User: The target is a bacterial ChsH2 C-terminal OB-fold domain-containing protein: MSAEFVSDLPSEVAPETSCPPIRSGIFTHSVSGENDEPSLLGGYCCACDSYHFPRSRYCRRCLGAVEEARIGGSGRIYSFTAVRTKPPFGLPQPYGVGFVDLTHSGLRVLGLIDPGSIDDCVIGDPVVLAVKPLGHDGTGQACLRPYFTLMKNDTKPAGSRA

The starting design is a nanobody: QVQLVESGGGLVQAGGSLRLSCAASGSISSFDAIGWYRQAPGKQRELVAVIFNLVRTLYADSVEGRSTISSDNAKNTVYLQLSSLKPEDTAVYYCNAERRINGPDGYEEDYWGQGTQVTVSS

Predicted starting complex, target first:
């Protein structure tokens, strides 16, 4: 009676506009006709003037109300690694994961690193959030995922930084 | 996947005490925060007490000085001791546990119990 399905669909075949987000309320994604820069969505406590991610029900410092807020999409790599074990949800093998220090909110967040940039990443590199089809969800449907891309890395060969 | 089960509610006279228990089906040390909320009829659910990382405690003003939250890691149970009970403490009390799910799609996971009724007679 289990209906758990594992899709083998490549993430590159899904059109961007037809993919739902992997999870609502975690990142911005395009609304028809808007040209917004992508951002992660977190919580903001007005009383403490502080951000957090992911958004919690109440501020953990003061127990006050939390509003949904853009916490940024630009930052610098704090740390990263290539994860070489079998990935979940059709992500590439290996896939990049790292902590990024976001400029706007000052938060350090864990996120995906663009698979095409793994060999070019250096700690401290500037990155920007992209929201594109990548992998699939738990039902095998293609989905949008946020991931960080290097801002100035479009001409370097793989492995040029040792 | 974690179940939270509250117990210890009941009818008590004003000035009395109760100890509520929240038993978790998994390790309570895996949660960033475990707490107690309450909801009286016709009111919104409000925080009563929370313990962060099983160490730091915070209390709502309405119960400060007459409540204590504590844990027993071996039994995977968190307790709320309420004393000097007042009729306005009458509510359904809910256990809540939160933890951060790390990984590329990280988010905060949130679990609720079914609730236990506390009724304080005047």
């Amino acid at each position: 009676m289990s209906a758990e399905f594992v899709s083998d669909l490549p993430s590159e075949v899904a059109p961007e506009t037809s993919c739902p987000p992997i999870r609502s309320g975690i990142f911005t994604h395009s609304v028809s006709g808007e040209n917004d820069e992508p951002s992660l969505l977190g919580g903001y406590c007005c009383a403490c003037d502080s951000y957090h991610f992911p958004r919690s029900r109440y501020c953990r410092r003061c127990l006050g109300a939390v509003e949904e807020a853009r916490i940024g999409g630009s930052g610098r790599i704090y740390s990263f690694t290539a994860v070489r074990t079998k990935p979940p949800f059709g992500l590439p093998q290996p896939y990049g994961v790292g902590f990024v220090d976001l400029t706007h909110s000052g938060l350090r967040v864990l996120g995906l690193i663009d698979p095409g940039s793994i060999d070019d990443c250096v700690i401290g590199d500037p990155v920007v959030l992209a929201v594109k089809p990548l992998g699939h969800d738990g039902t095998g449907q293609a989905c949008l995922r946020p991931y960080f891309t290097l801002m100035k890395n479009d001409t370097k060969p793989a492995g040029s930084r040792a | 996947q974690v179940q939270l089960v509250e117990s210890g509610g009941g009818l008590v006279q004003a000035g009395g005490s109760l100890r509520l228990s929240c038993a978790a089906s998994g390790s309570i040390s895996s949660f960033d925060a475990i707490g107690w909320y309450r909801q009286a009829p016709g009111k919104q659910r409000e925080l009563v007490a929370v313990i962060f990382n099983l160490v730091r405690t915070l209390y709502a003003d309405s119960v400060e000085g007459r409540s204590t939250i504590s844990s027993d890691n071996a039994k995977n149970t968190v307790y709320l001791q309420l004393s000097s009970l007042k009729p306005e403490d009458t509510a359904v009390y809910y256990c809540n546990a939160e933890r951060r799910i790390n990984g590329p799609d990280g988010y905060e996971e949130d679990y609720w119990g079914q609730g236990t009724q506390v009724t304080v007679s005047s």

How does it sit on the target?

Advisor: It has no reliable predicted pose. All structures and binding effects here are computed, not measured. Residues are numbered sequentially along each chain, not by an antibody scheme. Each replacement is made in the nanobody and compared with the template, the best design so far.

User: D105Q changes Asp105 in CDR3, which has no contacts we can assign. Is predicted binding up, down or flat?

Advisor: Down. Removing the charge while staying polar still yields no trustworthy pose, so contacts cannot explain the drop. The template stands.

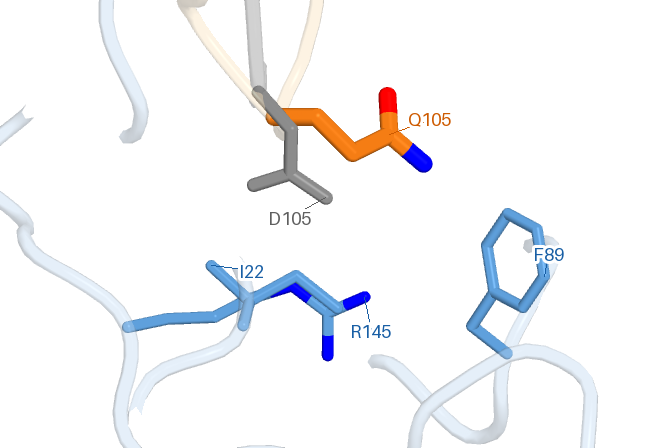
D105Q with target Ile22, Phe89 and Arg145, showing the old side chain in gray, the new in orange and target residues in blue. The close-ups each come from a single predicted structure, whose polar contacts are dashed; the text follows the consensus of the predictions, so the two can differ.

User: Should D105F, at the same aspartate, be considered a predicted downgrade?

Advisor: No, a large upgrade, and it becomes the template. Phe105 packs against target Leu40, Val109, Gly111, Leu112, Leu129, Pro146, Tyr147 and Phe148, and forms a backbone-to-backbone hydrogen bond with target Leu110. These strand residues make a largely hydrophobic pocket, which probably suits an aromatic ring far better than a polar group.

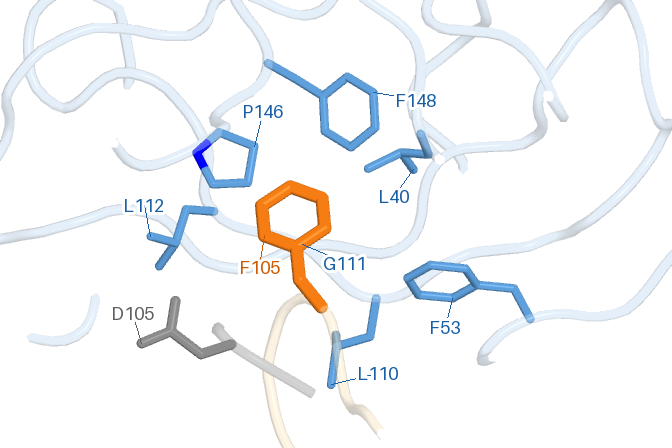
D105F among target residues including Leu40, Leu110, Leu112 and Phe148.

User: Arg56 in CDR2 only grazes target Arg60 and Leu63. Up, down or flat: how does R56Y affect predicted binding?

Advisor: Far down, with no dependable pose. Such light contacts don't explain the loss, though arginine's reach or charge may matter.

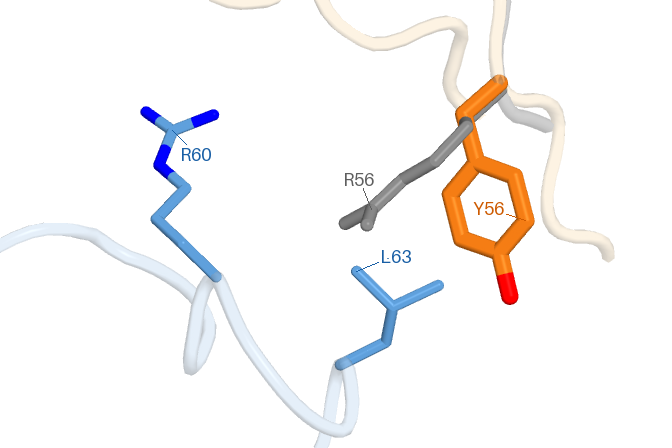
R56Y laid onto the template's pose, with target Arg60 and Leu63.

User: Pro104 in CDR3 rests on target Val97, Gly111 and Leu112. Is modelled binding up, down or flat after P104F?

Advisor: Far down. The pose shifts, and Phe104 takes over much of the pocket, including target Leu40, Pro146 and Phe148. The binder's Phe105 leaves target Leu40 and picks up Leu91, while its Tyr37 loses a hydrogen bond to target Tyr58. Proline may be holding the loop so that Phe105 seats properly.

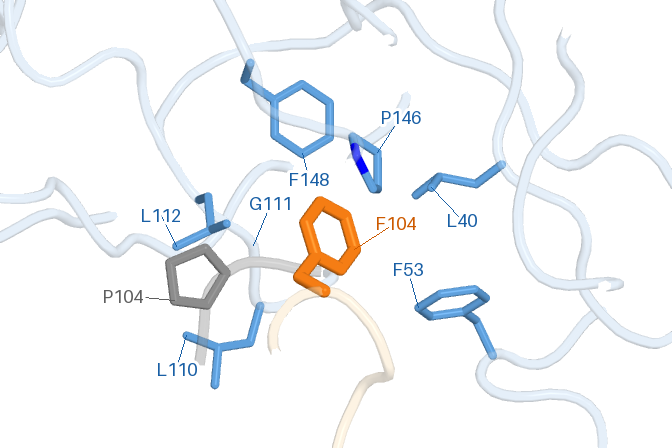
P104F with the old binder laid onto the new pose, near target Leu40, Phe53 and Phe148.

User: Tyr107 in CDR3 hydrogen-bonds to target Arg23 and packs against it and Ile26. Is Y107F an expected downgrade?

Advisor: No, essentially a lateral move, so Tyr107 stays. Phenylalanine still lies against Arg23, without the hydrogen bond or the Ile26 contact. The hydroxyl appears dispensable.

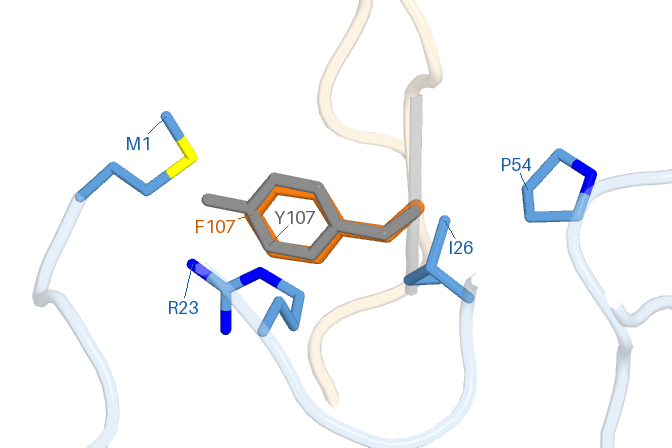
Y107F with target Arg23, Ile26 and Pro54.

User: F105V replaces the ring in the hydrophobic pocket. Does that send predicted binding up, down or nowhere?

Advisor: Far down, and the pose becomes uncertain. Valine is hydrophobic, but probably too short to fill the pocket.

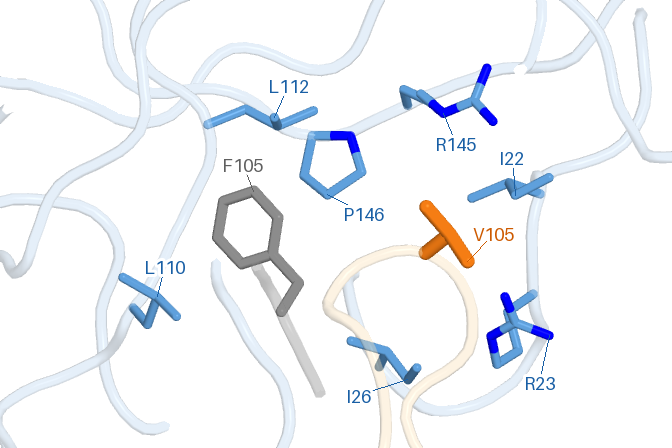
F105V laid onto the template's pose, with target Leu110, Leu112 and Pro146.

User: P104V replaces the proline lying on target Val97, Gly111 and Leu112. Up, down or flat in the prediction?

Advisor: Far down, leaving no clear pose. Valine is close to proline in size, so bulk alone is unlikely to explain both losses here. Proline's backbone constraint is the likelier requirement.

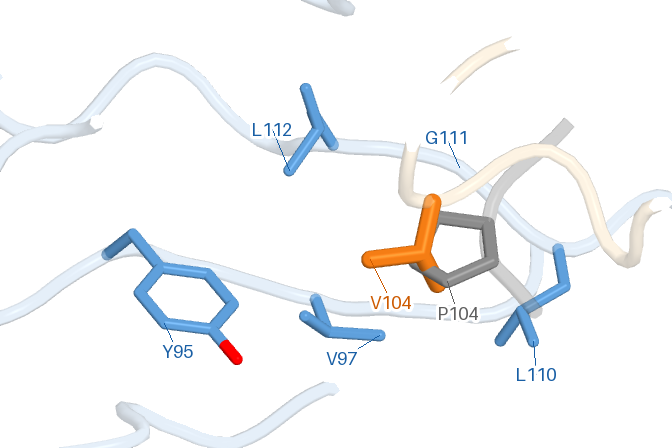
P104V with target Val97, Gly111 and Leu112.

User: Arg100 in CDR3 leans on target Pro54. Would R100I count as a computed downgrade?

Advisor: No, it is about level, and the template is unchanged. Isoleucine keeps the Pro54 contact, suggesting that nonpolar packing is enough. The binder's Phe105 loses its backbone hydrogen bond but gains contact with target Phe53.

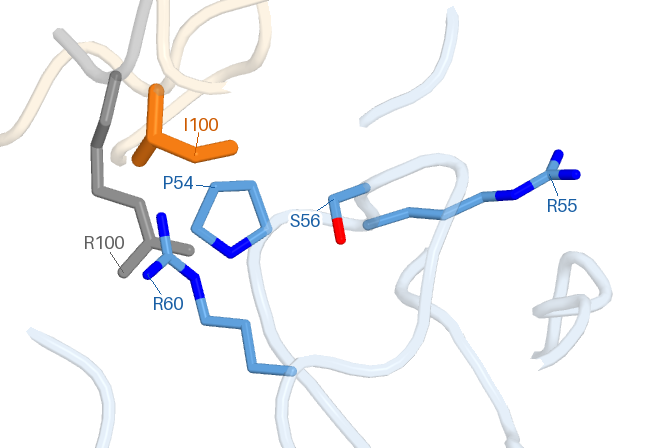
R100I with target Pro54, Arg55, Ser56 and Arg60.

User: Gly106 in CDR3 just brushes target Ile26, Phe53 and Pro54. Answer up, down or flat: what does G106L do to predicted binding?

Advisor: Far down, with no settled pose. There may be no room for a side chain, or the loop may need a bend that glycine makes easily.

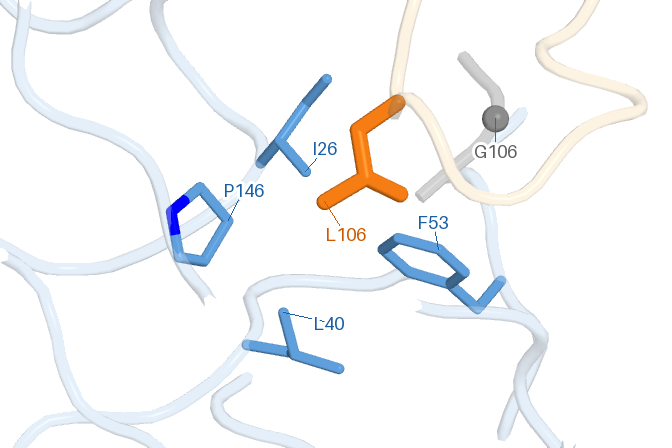
G106L laid onto the template's pose, with target Ile26, Leu40 and Phe53.

User: F105A puts a methyl group where the ring meets the pocket. Is expected binding up, down or flat?

Advisor: Far down, without a credible pose. Like valine, alanine presumably leaves the pocket mostly empty.

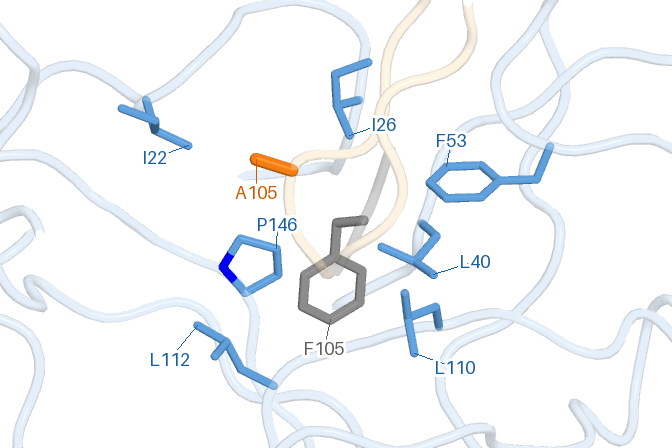
F105A with target Leu40, Phe53, Leu112 and Pro146.

User: F105M offers that pocket a long, flexible side chain instead of the ring. Is it a predicted downgrade?

Advisor: Yes, a large one, again with no reliable pose. Methionine is hydrophobic and fairly large, so the pocket seems to prefer a flat, rigid ring as well.

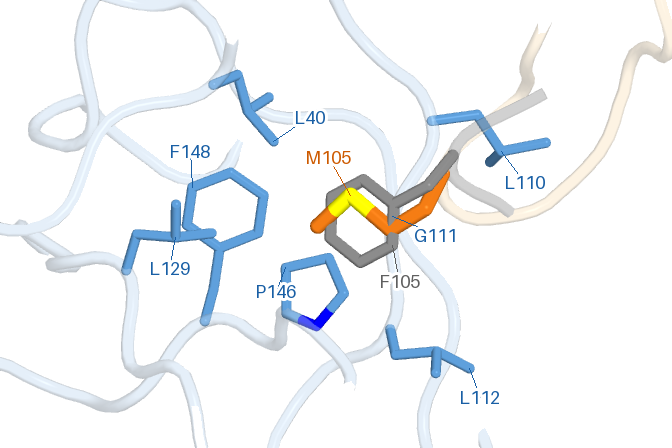
F105M with target Leu40, Leu112, Leu129 and Phe148.

User: R100E reverses the charge of the residue touching target Pro54. Up, down or flat for modelled binding?

Advisor: Far down, and the pose is no longer dependable. Since isoleucine is tolerated, losing the positive charge is probably not the cause. A carboxylate may be a poor partner for the nonpolar proline.

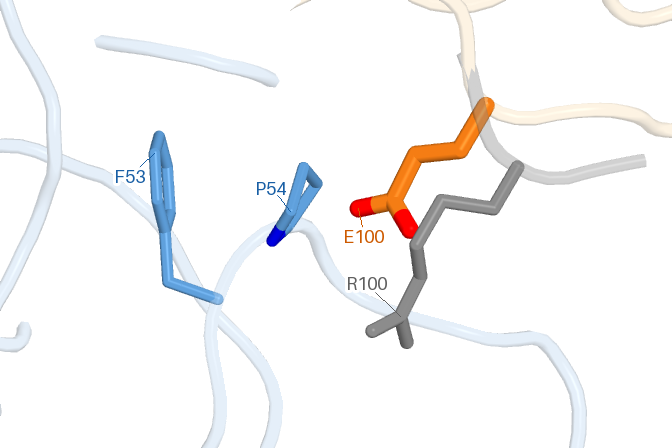
R100E with target Phe53 and Pro54.

User: Thr57 in CDR2 makes only glancing contact with target Leu63. Is predicted binding up, down or flat after T57I?

Advisor: Flat, so Thr57 stays. Isoleucine makes no lasting target contact, suggesting that this position is peripheral.

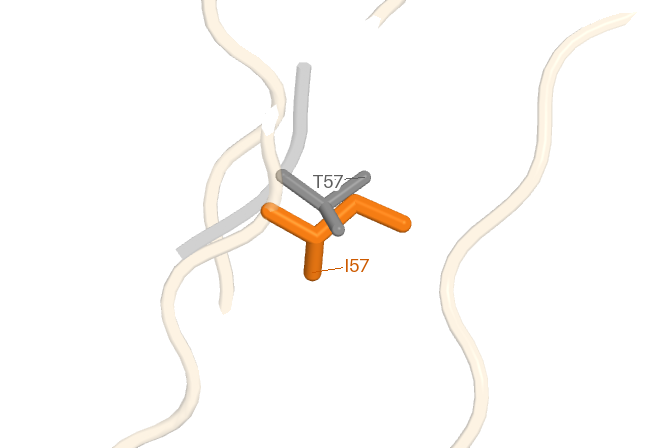
T57I, with no target residue close enough to draw.

User: Gly35 in CDR1 has no consistent contact with the target. Should G35W be considered a predicted downgrade?

Advisor: No, an upgrade, and it joins Phe105 in the template. Trp35 packs against target Tyr58 and Leu63, which the binder's Phe52 gives up. The binder's Tyr37 trades its hydrogen bond to Tyr58 for packing, and its Leu47 reaches Leu63. The indole likely fills a gap over this second hydrophobic patch.

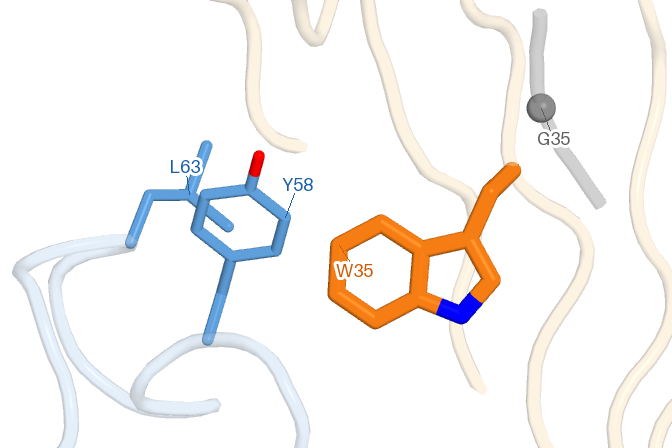
G35W with target Tyr58 and Leu63.

User: Asp32 in CDR1 forms a salt bridge with target Arg60. Up, down or flat: how does D32W affect computed binding?

Advisor: Far down. Tryptophan packs against Arg60, but the salt bridge is gone and the pose shifts. The binder's Phe105 loses its backbone hydrogen bond and its contacts with target Leu129 and Tyr147, so the added bulk may be unseating it from a distance.

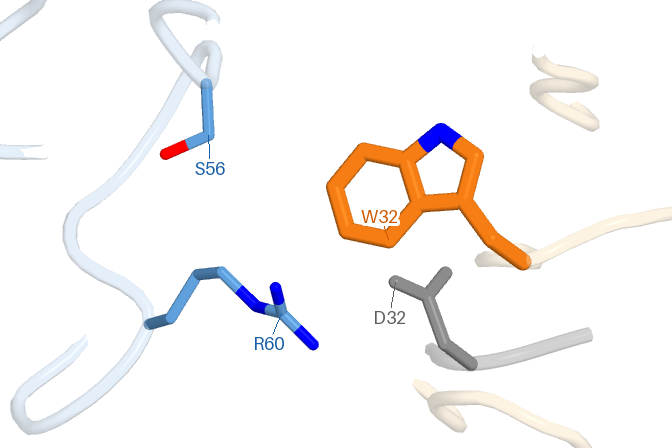
D32W with target Ser56 and Arg60.

User: In this template, the binder's Arg56 hydrogen-bonds to the backbone of target Arg60 and Arg61. Is predicted binding up, down or flat after R56D?

Advisor: Far down, with no convincing pose. An acid might seem suited to nearby arginines, but aspartate cannot donate hydrogen bonds to backbone carbonyls. Together with the tyrosine result, this suggests a need for arginine's long reach and multiple donors.

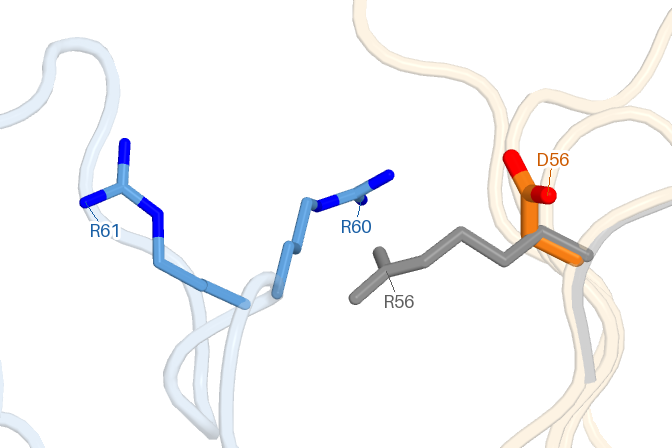
R56D laid onto the template's pose, with target Arg60 and Arg61.

User: Glu108 in CDR3 makes a salt bridge with target Arg60. Is E108Y an expected downgrade?

Advisor: No, a large upgrade, and it enters the template alongside Trp35 and Phe105. Tyr108 packs along target Pro54, Arg55, Ser56 and Arg60, and hydrogen-bonds to Arg60. Covering this loop appears to be worth more than the salt bridge.

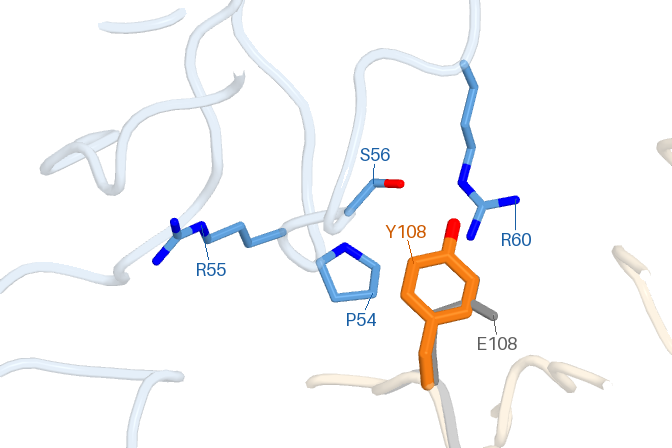
E108Y with target Pro54, Arg55, Ser56 and Arg60.

User: Y108L replaces that tyrosine, with its loop packing and hydrogen bond. Does predicted binding go up, go down or stay flat?

Advisor: It stays flat, so Tyr108 is kept. Leucine touches only target Pro54 and Ser56, while the binder's Arg100 gains a hydrogen bond to the backbone of target Phe53. The benefit over glutamate therefore probably comes from nonpolar packing, with neither ring nor hydroxyl essential.

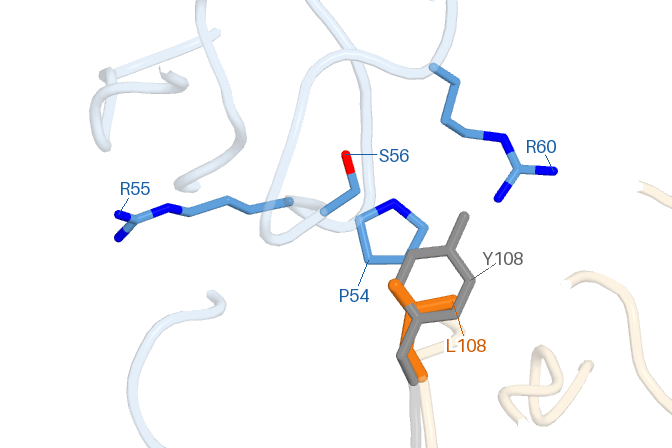
Y108L with target Pro54, Arg55, Ser56 and Arg60.

User: Which design is best overall, and what does this target want from a binder?

Advisor: G35W+D105F+E108Y has a confident modelled interface and is predicted to bind far better than the start: QVQLVESGGGLVQAGGSLRLSCAASGSISSFDAIWWYRQAPGKQRELVAVIFNLVRTLYADSVEGRSTISSDNAKNTVYLQLSSLKPEDTAVYYCNAERRINGPFGYYEDYWGQGTQVTVSS

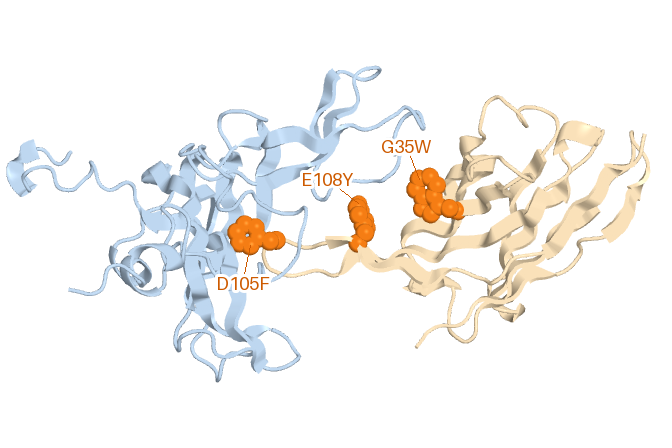
The final complex, with the target in pale blue, the binder in pale orange and side chains that differ from the start as orange spheres.

Above all, the predictions favor phenylalanine at binder position 105, filling the pocket around target Leu40, Leu112 and Phe148, with Pro104 and Gly106 on either side. They also favor tryptophan at 35 over target Tyr58 and Leu63, and tyrosine or leucine at 108 against target Pro54 and Ser56.

The target's arginine-rich loop takes polar partners too. The binder's Arg56 bonds to the backbone of target Arg60, while its Glu98 and Asp110 form salt bridges with target Arg60 and Arg57 respectively, though neither acid is varied here. Binder positions 57, 100 and 107 each tolerate a more hydrophobic replacement without predicted gain.

The predictions argue against polar, small or flexible side chains at binder position 105, replacing Pro104 or Arg56, adding bulk at 32 or 106, and placing an acid at 100.